# Nanobody variants against a Listeria VRR-NUC protein

Our target is a VRR-NUC domain-containing protein from Listeria.

Target sequence: MKENDIENYLIREVKKRKGVCLKWVSPGNSGVPDRIVMNQKADFFIELKKPGEEPSPLQKFWIRKLTDLNKLVFVIDSKEGVDVFIRDVFSR

Starting nanobody, numbered sequentially along the chain: QVQLQESGGGLVQPGGSLRLSCAASGYTFRGISINWVRQAPGEGREWVSGIRLVSGVTYYADSVKGRFTIARDNVKNTLYLLMDSLKSDDTAVYYCASSFYASRRRGYYDYWGQGTQVTVSS

A model of the two together, with the target as the first chain:
């Protein structure tokens, strides 16, 4: 399963629940999380990986920096991971 | 830096009870889940229990279901493991650990505490 397949699944499942899932591009700041998911409760920064891959050192730097600012950051590397995330943040 | 610190371990007789605590310094807990993981002498690390930080859903290894209870106090930023009906094979160092992974990638934790010793013997 490719990272792009996982990303497309995330986008679809967020849209089904009336959330926003936007690509995050920060020129000059390599390694920022791939997407920002938003709903009425909070904003969620998502790092997408191929199955079994870990974030690179630069991606880990940004995960740490964002979490030091009390931002919600998650790593997703499977469709199951998307399902867990969606149940966690879009359930009542 | 975020650090996790466990406490509440000790020596207890079989059938006894203990409450372990895990505190996060400076900030609330990080990641998608926070977990108790234990390591007995000469053994690998074994996942014990976990809680999803956003939803509050709790999970238990089969070996501890019905005996252990994970609980969280969001005001104090503290995670507890209430251990009842302790057995000798519960003897281990117990660690608090967090994960950013949403998937079922067990064994991969991004932050670890230093551990607290639990010894169950007569």

Nothing here is measured in a lab: every structure and every outcome is a computer prediction.

## 1. Positions 55, 100 and 104

We begin by changing the nanobody's serine 55 to aspartate, phenylalanine 100 to asparagine and arginine 104 to serine. In CDR2, Ser55 hydrogen-bonds to the target's Asp88. In CDR3, Phe100 rests on target Ile63 and Thr67 and pairs backbones with Val75, while Arg104 grazes Glu80.

Computed binding goes down, and the mutant cannot be placed reliably. Plausibly, it suffers from losing a hydrophobic ring and setting an acid beside Asp88.

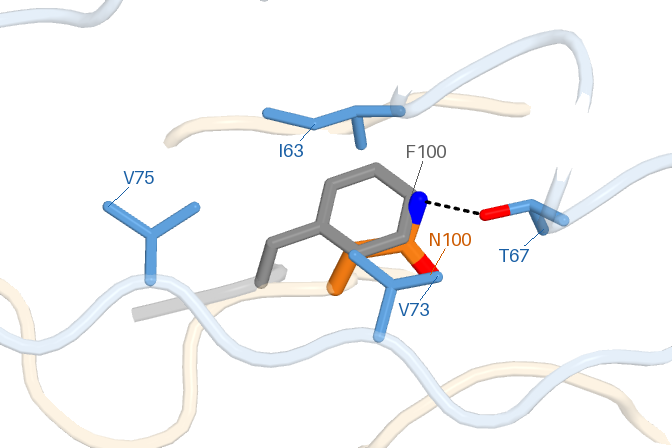
Phenylalanine 100 to asparagine, with the old side chain gray, the new one orange, and target Ile63, Thr67 and Val75 blue. Throughout, dashed lines are the polar contacts of just the one model drawn; only those that persist from model to model count as bonds in the text.

## 2. Positions 54, 100 and 103

Next come valine 54 to threonine, phenylalanine 100 to alanine and serine 103 to isoleucine. Val54 touches target Val89, Phe100 covers Ile63 and Thr67, and Ser103 hydrogen-bonds to Asp77.

This mutant scores below the start. Its position is uncertain, so we can only suspect the missing ring or hydrogen bond.

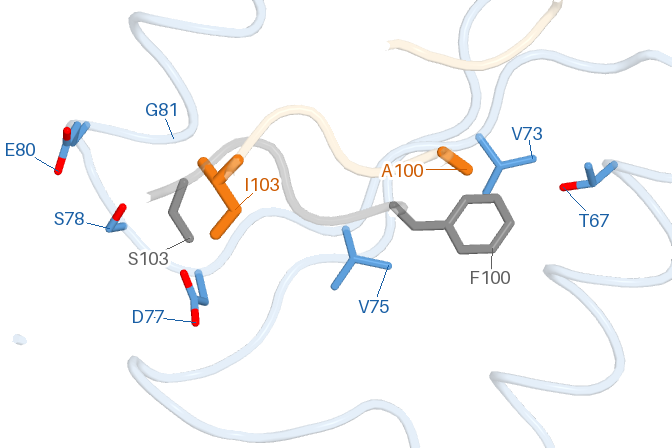
Phenylalanine 100 to alanine and serine 103 to isoleucine, near target Thr67, Val75 and Asp77.

## 3. Positions 31 and 105

Now take glycine 31 to valine and arginine 105 to histidine. Gly31, in CDR1, brushes target Val73 and Phe74, and Arg105 forms a salt bridge with Asp77.

The calculation disfavors the pair and offers no trustworthy arrangement. A mostly neutral histidine would probably give up that salt bridge.

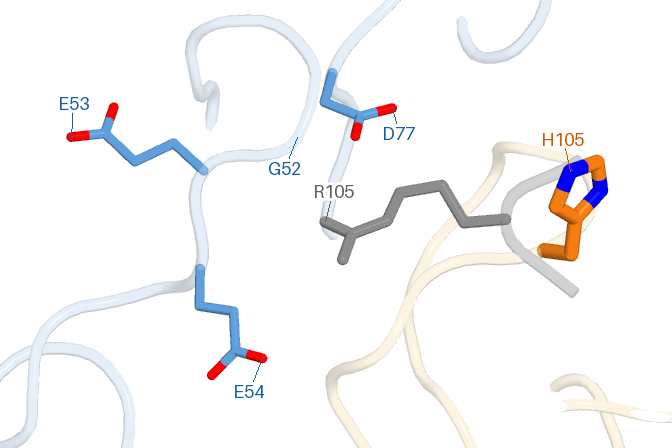
Arginine 105 to histidine, beside target Glu53, Glu54 and Asp77.

## 4. Positions 32, 101 and 104

Here we change isoleucine 32 to methionine, tyrosine 101 to threonine and arginine 104 to proline. Ile32 leans on target Phe74, Tyr101 leans on Val75, and Arg104 just reaches Glu80.

Computed binding goes up sharply, making this the best design so far. The nanobody shifts: Thr101 meets target Val75 and Asp77, Pro104 settles against Glu80, and Met32 lets go of Phe74. Proline may stiffen CDR3 in a useful shape, though we cannot separate the swaps.

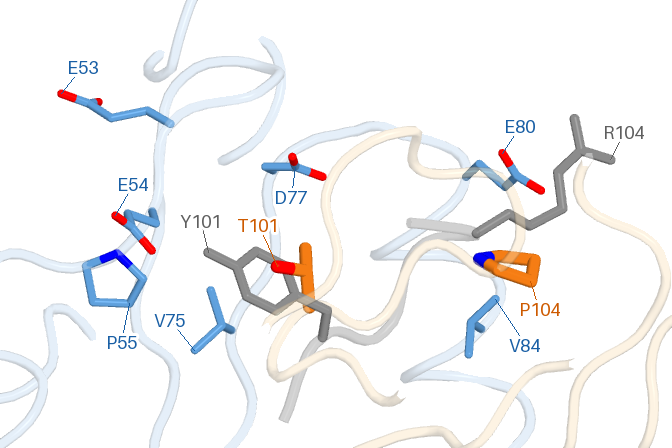
Tyrosine 101 to threonine and arginine 104 to proline, near target Val75, Asp77 and Glu80.

## 5. Positions 27, 102 and 103

On that background come tyrosine 27 to aspartate, alanine 102 to glutamine and serine 103 to glutamate. Tyr27 lies against target Arg64 and Thr67. Ala102 pairs backbones with target Val75 and touches Gly81 and Val84, while Ser103 skims Asp77 and Glu80.

The modelled interaction gets much weaker. Gln102 keeps the backbone bond, but Asp27 lands near target Asp68, and Glu103 also sits among acids. Charge repulsion is a likely contributor.

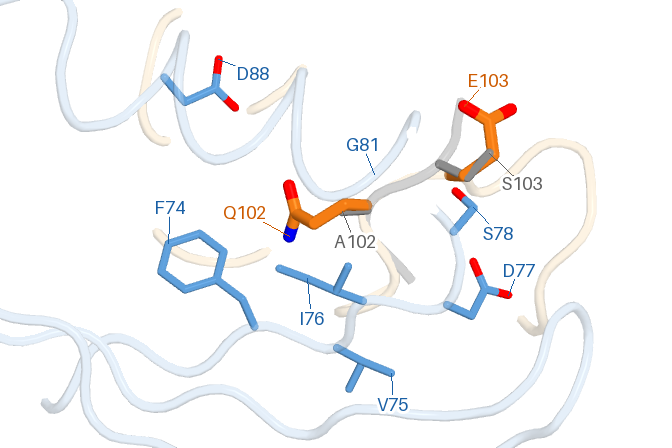
Alanine 102 to glutamine and serine 103 to glutamate, near target Phe74, Ile76 and Asp77.

## 6. Positions 27 and 100

What about tyrosine 27 to phenylalanine with phenylalanine 100 to threonine? Tyr27 contacts target Arg64 and Thr67, and Phe100 currently rests on Lys60.

The mutant scores far below the best design so far. Phe27 loses its hold, and Thr100 offers only a backbone bond to target Val75. Both side chains seem to give up useful contact with the same target helix.

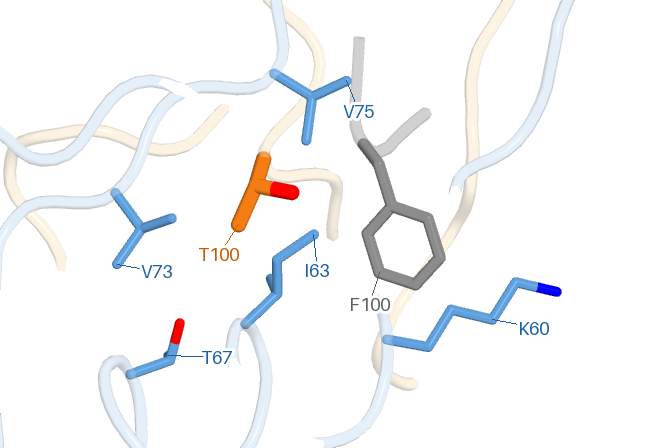
Phenylalanine 100 to threonine, with target Lys60, Ile63 and Val75.

## 7. Positions 29 and 103

Consider phenylalanine 29 to proline and serine 103 to threonine. Phe29 sits on target Ile63 and Thr67, while Ser103 only brushes the region around Asp77 and Ser78.

The pair is predicted to boost binding, and we carry both forward. Pro29 retains target Thr67, and Thr103 hydrogen-bonds to Asp77 and Ser78. Those bonds may help, as may a new one from the binder's Tyr27 to target Asn70.

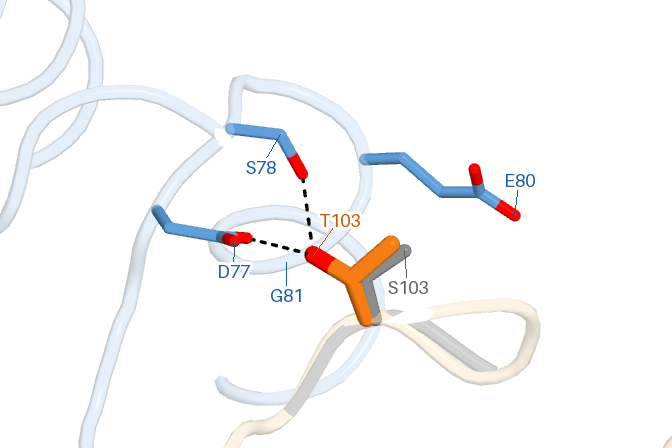
Serine 103 to threonine, beside target Asp77 and Ser78.

## 8. Positions 57 and 103

This mutant combines valine 57 to isoleucine with threonine 103 to serine. Val57 touches target Arg87, and Thr103 makes the bonds we just saw.

Computed binding is essentially unchanged, so neither swap is kept. Ile57 still meets target Arg87, while Ser103 loses the hydrogen bonds. Unless isoleucine compensates, they may matter less than they appear to.

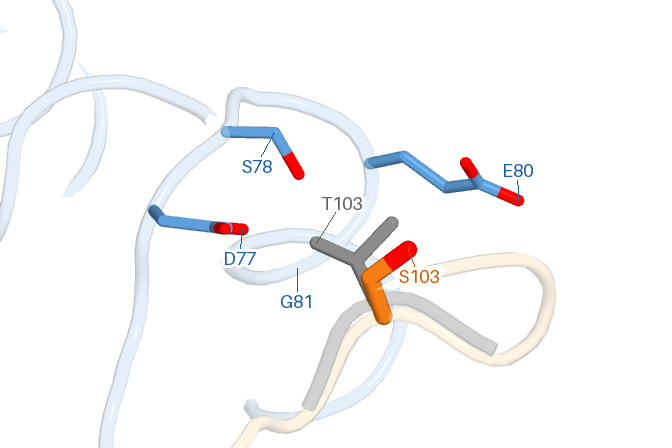
Threonine 103 to serine, beside target Asp77 and Ser78.

## 9. Positions 52, 54 and 55

Within CDR2, we change arginine 52 to tryptophan, valine 54 to proline and serine 55 to threonine. All the old residues contact target Asp88, Arg52 through a salt bridge. Arg52 also touches target Val84, and Val54 touches Phe74.

The calculation strongly disfavors this mutant and leaves its placement unresolved. Losing the charge pair or bending the loop could be responsible.

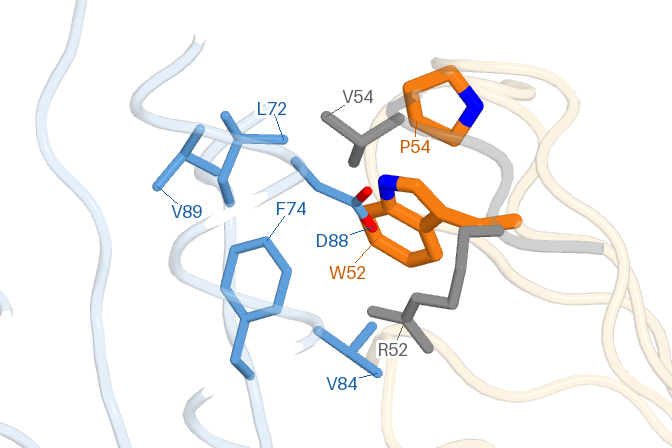
Arginine 52 to tryptophan and valine 54 to proline, near target Phe74, Val84 and Asp88.

## 10. Positions 52, 55 and 104

Next are arginine 52 to tyrosine, serine 55 to glycine and proline 104 to leucine. Arg52 and Ser55 hold target Asp88, and Pro104 lies against Glu80 and Val84.

Computed binding goes down steeply, again without a dependable structure. An aromatic ring may be a poor substitute for arginine's charge, and CDR3 may also loosen.

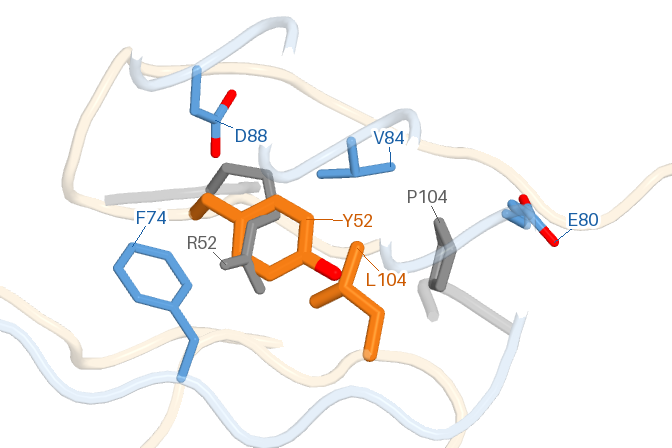
Arginine 52 to tyrosine and proline 104 to leucine, near target Glu80, Val84 and Asp88.

## 11. Positions 29, 32 and 54

Now we have proline 29 to phenylalanine, methionine 32 to proline and valine 54 to isoleucine. Pro29 touches target Thr67, Met32 has no lasting partner, and Val54 meets Phe74 and Asp88.

The modelled interaction gets stronger, and this becomes the best design so far. Pro32 rests on target Phe74, while Phe29 disengages and Ile54 makes only glancing contact. Proline's compact ring may suit that hydrophobic spot, though the binder's Arg30, Arg106 and Tyr108 gain contacts too.

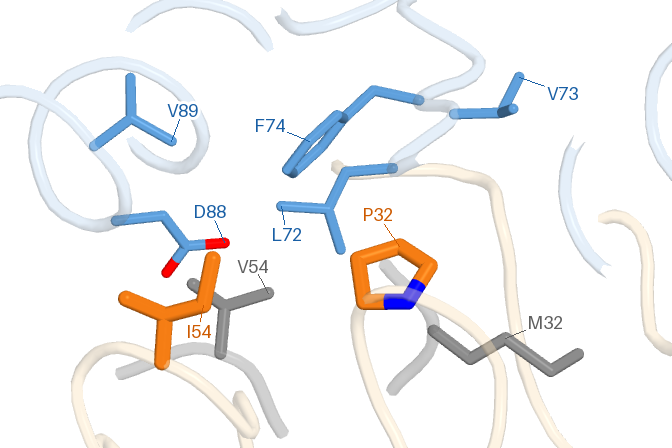
Valine 54 to isoleucine and methionine 32 to proline, near target Leu72, Phe74 and Asp88.

## 12. Positions 102 and 104

Back in CDR3, take alanine 102 to leucine and proline 104 to glycine. Ala102 bonds to target Val75's backbone and nestles against Gly81 and Val84, while Pro104 covers Glu80 and Val84.

These swaps are predicted to diminish binding greatly. Leu102 reaches target Phe74 and Phe85 but loses the backbone bond, and Gly104 holds nothing. Extra hydrophobic contact apparently cannot offset those losses.

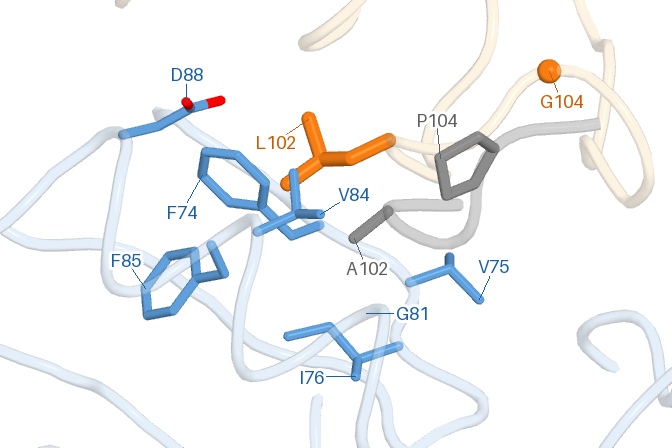
Alanine 102 to leucine and proline 104 to glycine, near target Val75, Val84 and Phe85.

## 13. Positions 101 and 111

Here the swaps are threonine 101 to methionine and tyrosine 111 to phenylalanine. Thr101 now only skims target Val75 and Asp77. Tyr111 lies on target Arg64 and Thr67 and hydrogen-bonds to Asp68.

This mutant scores below the best design so far. Met101 makes closer contact, but Phe111 loses its grip, suggesting that tyrosine's hydroxyl keeps the ring in place.

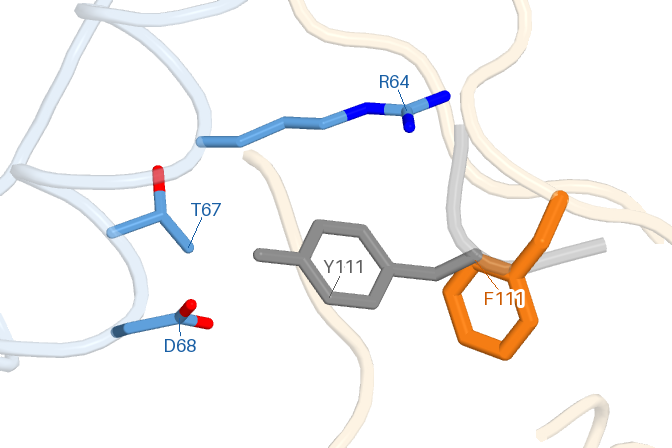
Tyrosine 111 to phenylalanine, with target Arg64, Thr67 and Asp68.

## 14. Positions 32, 100 and 106

Suppose we change proline 32 to tryptophan, phenylalanine 100 to tryptophan and arginine 106 to asparagine. Pro32 touches target Phe74, Phe100 covers Ile63 and Thr67, and Arg106 forms a salt bridge with Asp77.

Computed binding goes far down. Trp100 finds plenty to touch, including target Lys60 and Arg64, but Trp32 leaves Phe74 for Thr67 and the salt bridge disappears. Those losses probably outweigh anything the larger rings add.

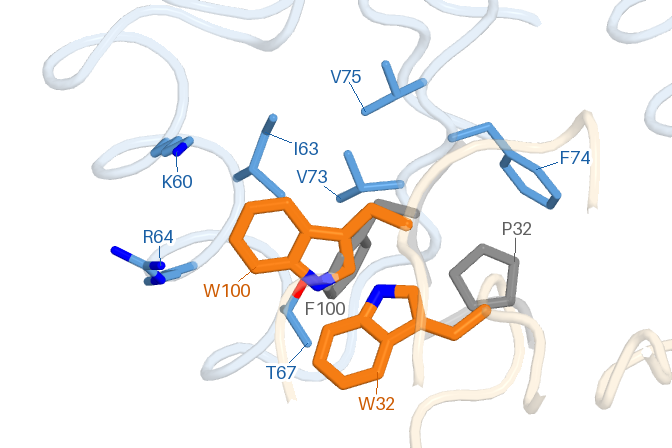
Phenylalanine 100 to tryptophan and proline 32 to tryptophan, near target Ile63, Thr67 and Phe74.

## 15. Positions 105 and 108

Next, arginine 105 to proline joins tyrosine 108 to asparagine. Arg105 has no regular partner by now, whereas Tyr108 spans target Pro55, Lys60 and Ile63.

The pair is heavily disfavored by the calculation. Asn108 hydrogen-bonds to target Glu54 instead, Pro105 stays unengaged, and the binder's Thr103 and Pro104 lose contacts. The missing ring and a distorted loop are both plausible causes.

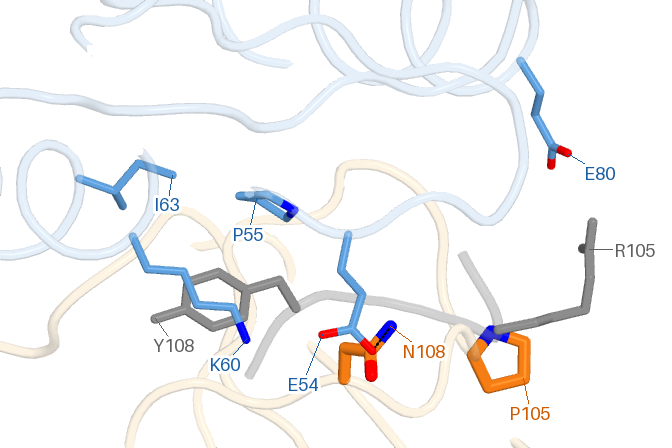
Tyrosine 108 to asparagine and arginine 105 to proline, near target Glu54, Pro55 and Lys60.

## 16. Positions 102 and 104

This time it is alanine 102 to proline with proline 104 to glycine. Recall that Ala102 pairs backbones with target Val75, and Pro104 touches Glu80 and Val84.

The modelled interaction gets weaker. Pro102 fits among target Phe74, Ile76 and Phe85, but the backbone bond is gone, presumably because proline has no amide hydrogen. Gly104 again falls out of contact and may share the blame.

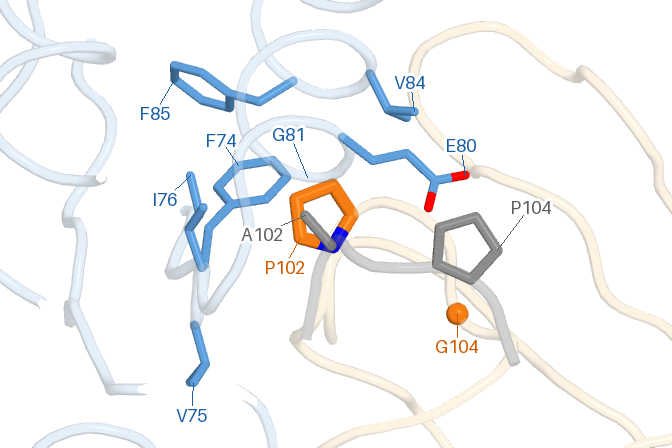
Alanine 102 to proline and proline 104 to glycine, near target Val75, Ile76 and Glu80.

## 17. Positions 32 and 101

How about proline 32 to alanine and threonine 101 to asparagine? Pro32 rests on target Phe74, and Thr101 grazes Val75 and Asp77.

Computed binding goes down. Yet Ala32 keeps target Phe74 and Asn101 gains a hydrogen bond to Asp77, so the local contacts don't explain it. Elsewhere, the binder's Arg52 approaches target Arg87, which may bring repulsion.

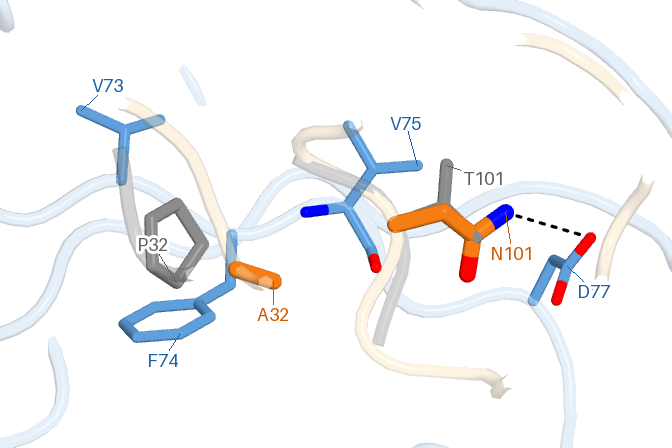
Threonine 101 to asparagine and proline 32 to alanine, near target Phe74, Val75 and Asp77.

## 18. Positions 59, 102 and 108

Now come tyrosine 59 to methionine, alanine 102 to serine and tyrosine 108 to glutamate. Tyr59 hydrogen-bonds to target Arg87, Ala102 meets Gly81 and Val84, and Tyr108 covers Pro55, Lys60 and Ile63.

The result scores far below the best design so far. Met59 releases target Arg87, Ser102 keeps its backbone bond but loses Val84, and Glu108 sits near Glu54. Repulsion likely compounds the lost contacts.

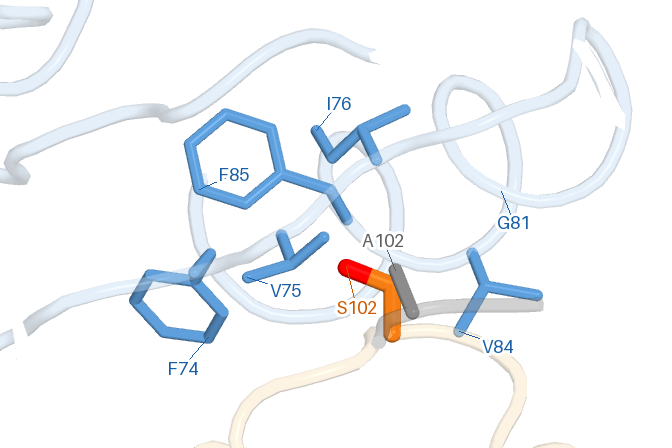
Alanine 102 to serine, with target Val75, Gly81 and Val84.

## 19. Positions 52, 105 and 110

Take arginine 52 to isoleucine, arginine 105 to asparagine and aspartate 110 to tyrosine. Arg52 forms a salt bridge with target Asp88, Asp110 forms one with target Arg64, and Arg105 is free.

The swaps are predicted to diminish binding severely. Ile52 still touches target Asp88, Tyr110 finds Lys60 and Ile63, and Asn105 remains free. Both salt bridges are gone, which is the likeliest explanation.

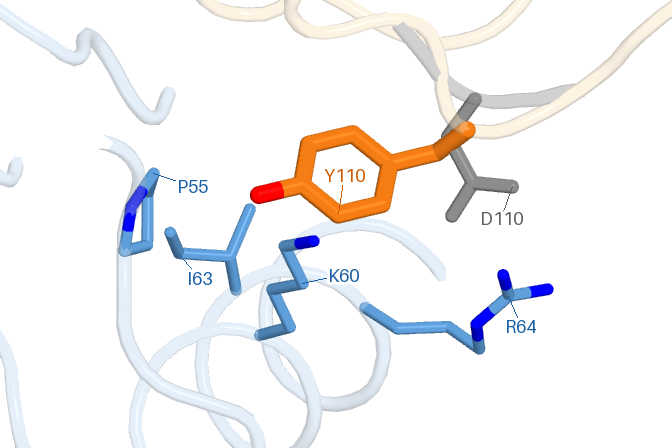
Aspartate 110 to tyrosine, with target Lys60, Ile63 and Arg64.

## What this target wants

The best design overall is mutant 11, whose computed binding is far above the start's and whose interface is confidently predicted. Its net changes are isoleucine 32 to proline, valine 54 to isoleucine, tyrosine 101 to threonine, serine 103 to threonine and arginine 104 to proline.

Final sequence: QVQLQESGGGLVQPGGSLRLSCAASGYTFRGPSINWVRQAPGEGREWVSGIRLISGVTYYADSVKGRFTIARDNVKNTLYLLMDSLKSDDTAVYYCASSFTATPRRGYYDYWGQGTQVTVSS

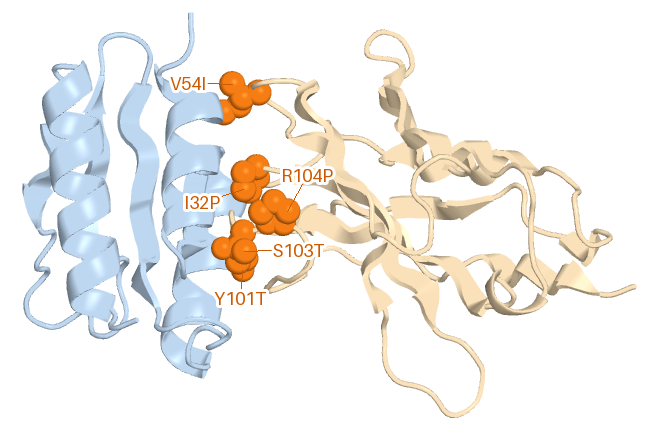
The final complex, with the target pale blue, the binder pale orange and side chains that differ from the start as orange spheres.

Because the swaps always come in groups, our lessons are inferences. The predictions favor a CDR3 that pairs its backbone with target Val75 through positions 100 and 102. They prefer phenylalanine at 100, against target Ile63 and Thr67, and a small alanine at 102 with proline at 104, against the helix bearing Glu80 and Val84. Tyrosines suit binder positions 108 and 111, and proline at 32 suits target Phe74.

Around that core, the predictions favor complementary charges: the binder's Arg30, Arg52 and Arg106 face target Asp68, Asp88 and Asp77, and its Asp110 faces Arg64. Hydroxyl-bearing residues at binder positions 55, 59 and 103 add hydrogen bonds, though those at 103 may be dispensable. The predictions disfavor mutants that put acids beside the target's acids, trade salt bridges for bulk, strip the rings from 100 or 108, or break the backbone pairing at 102.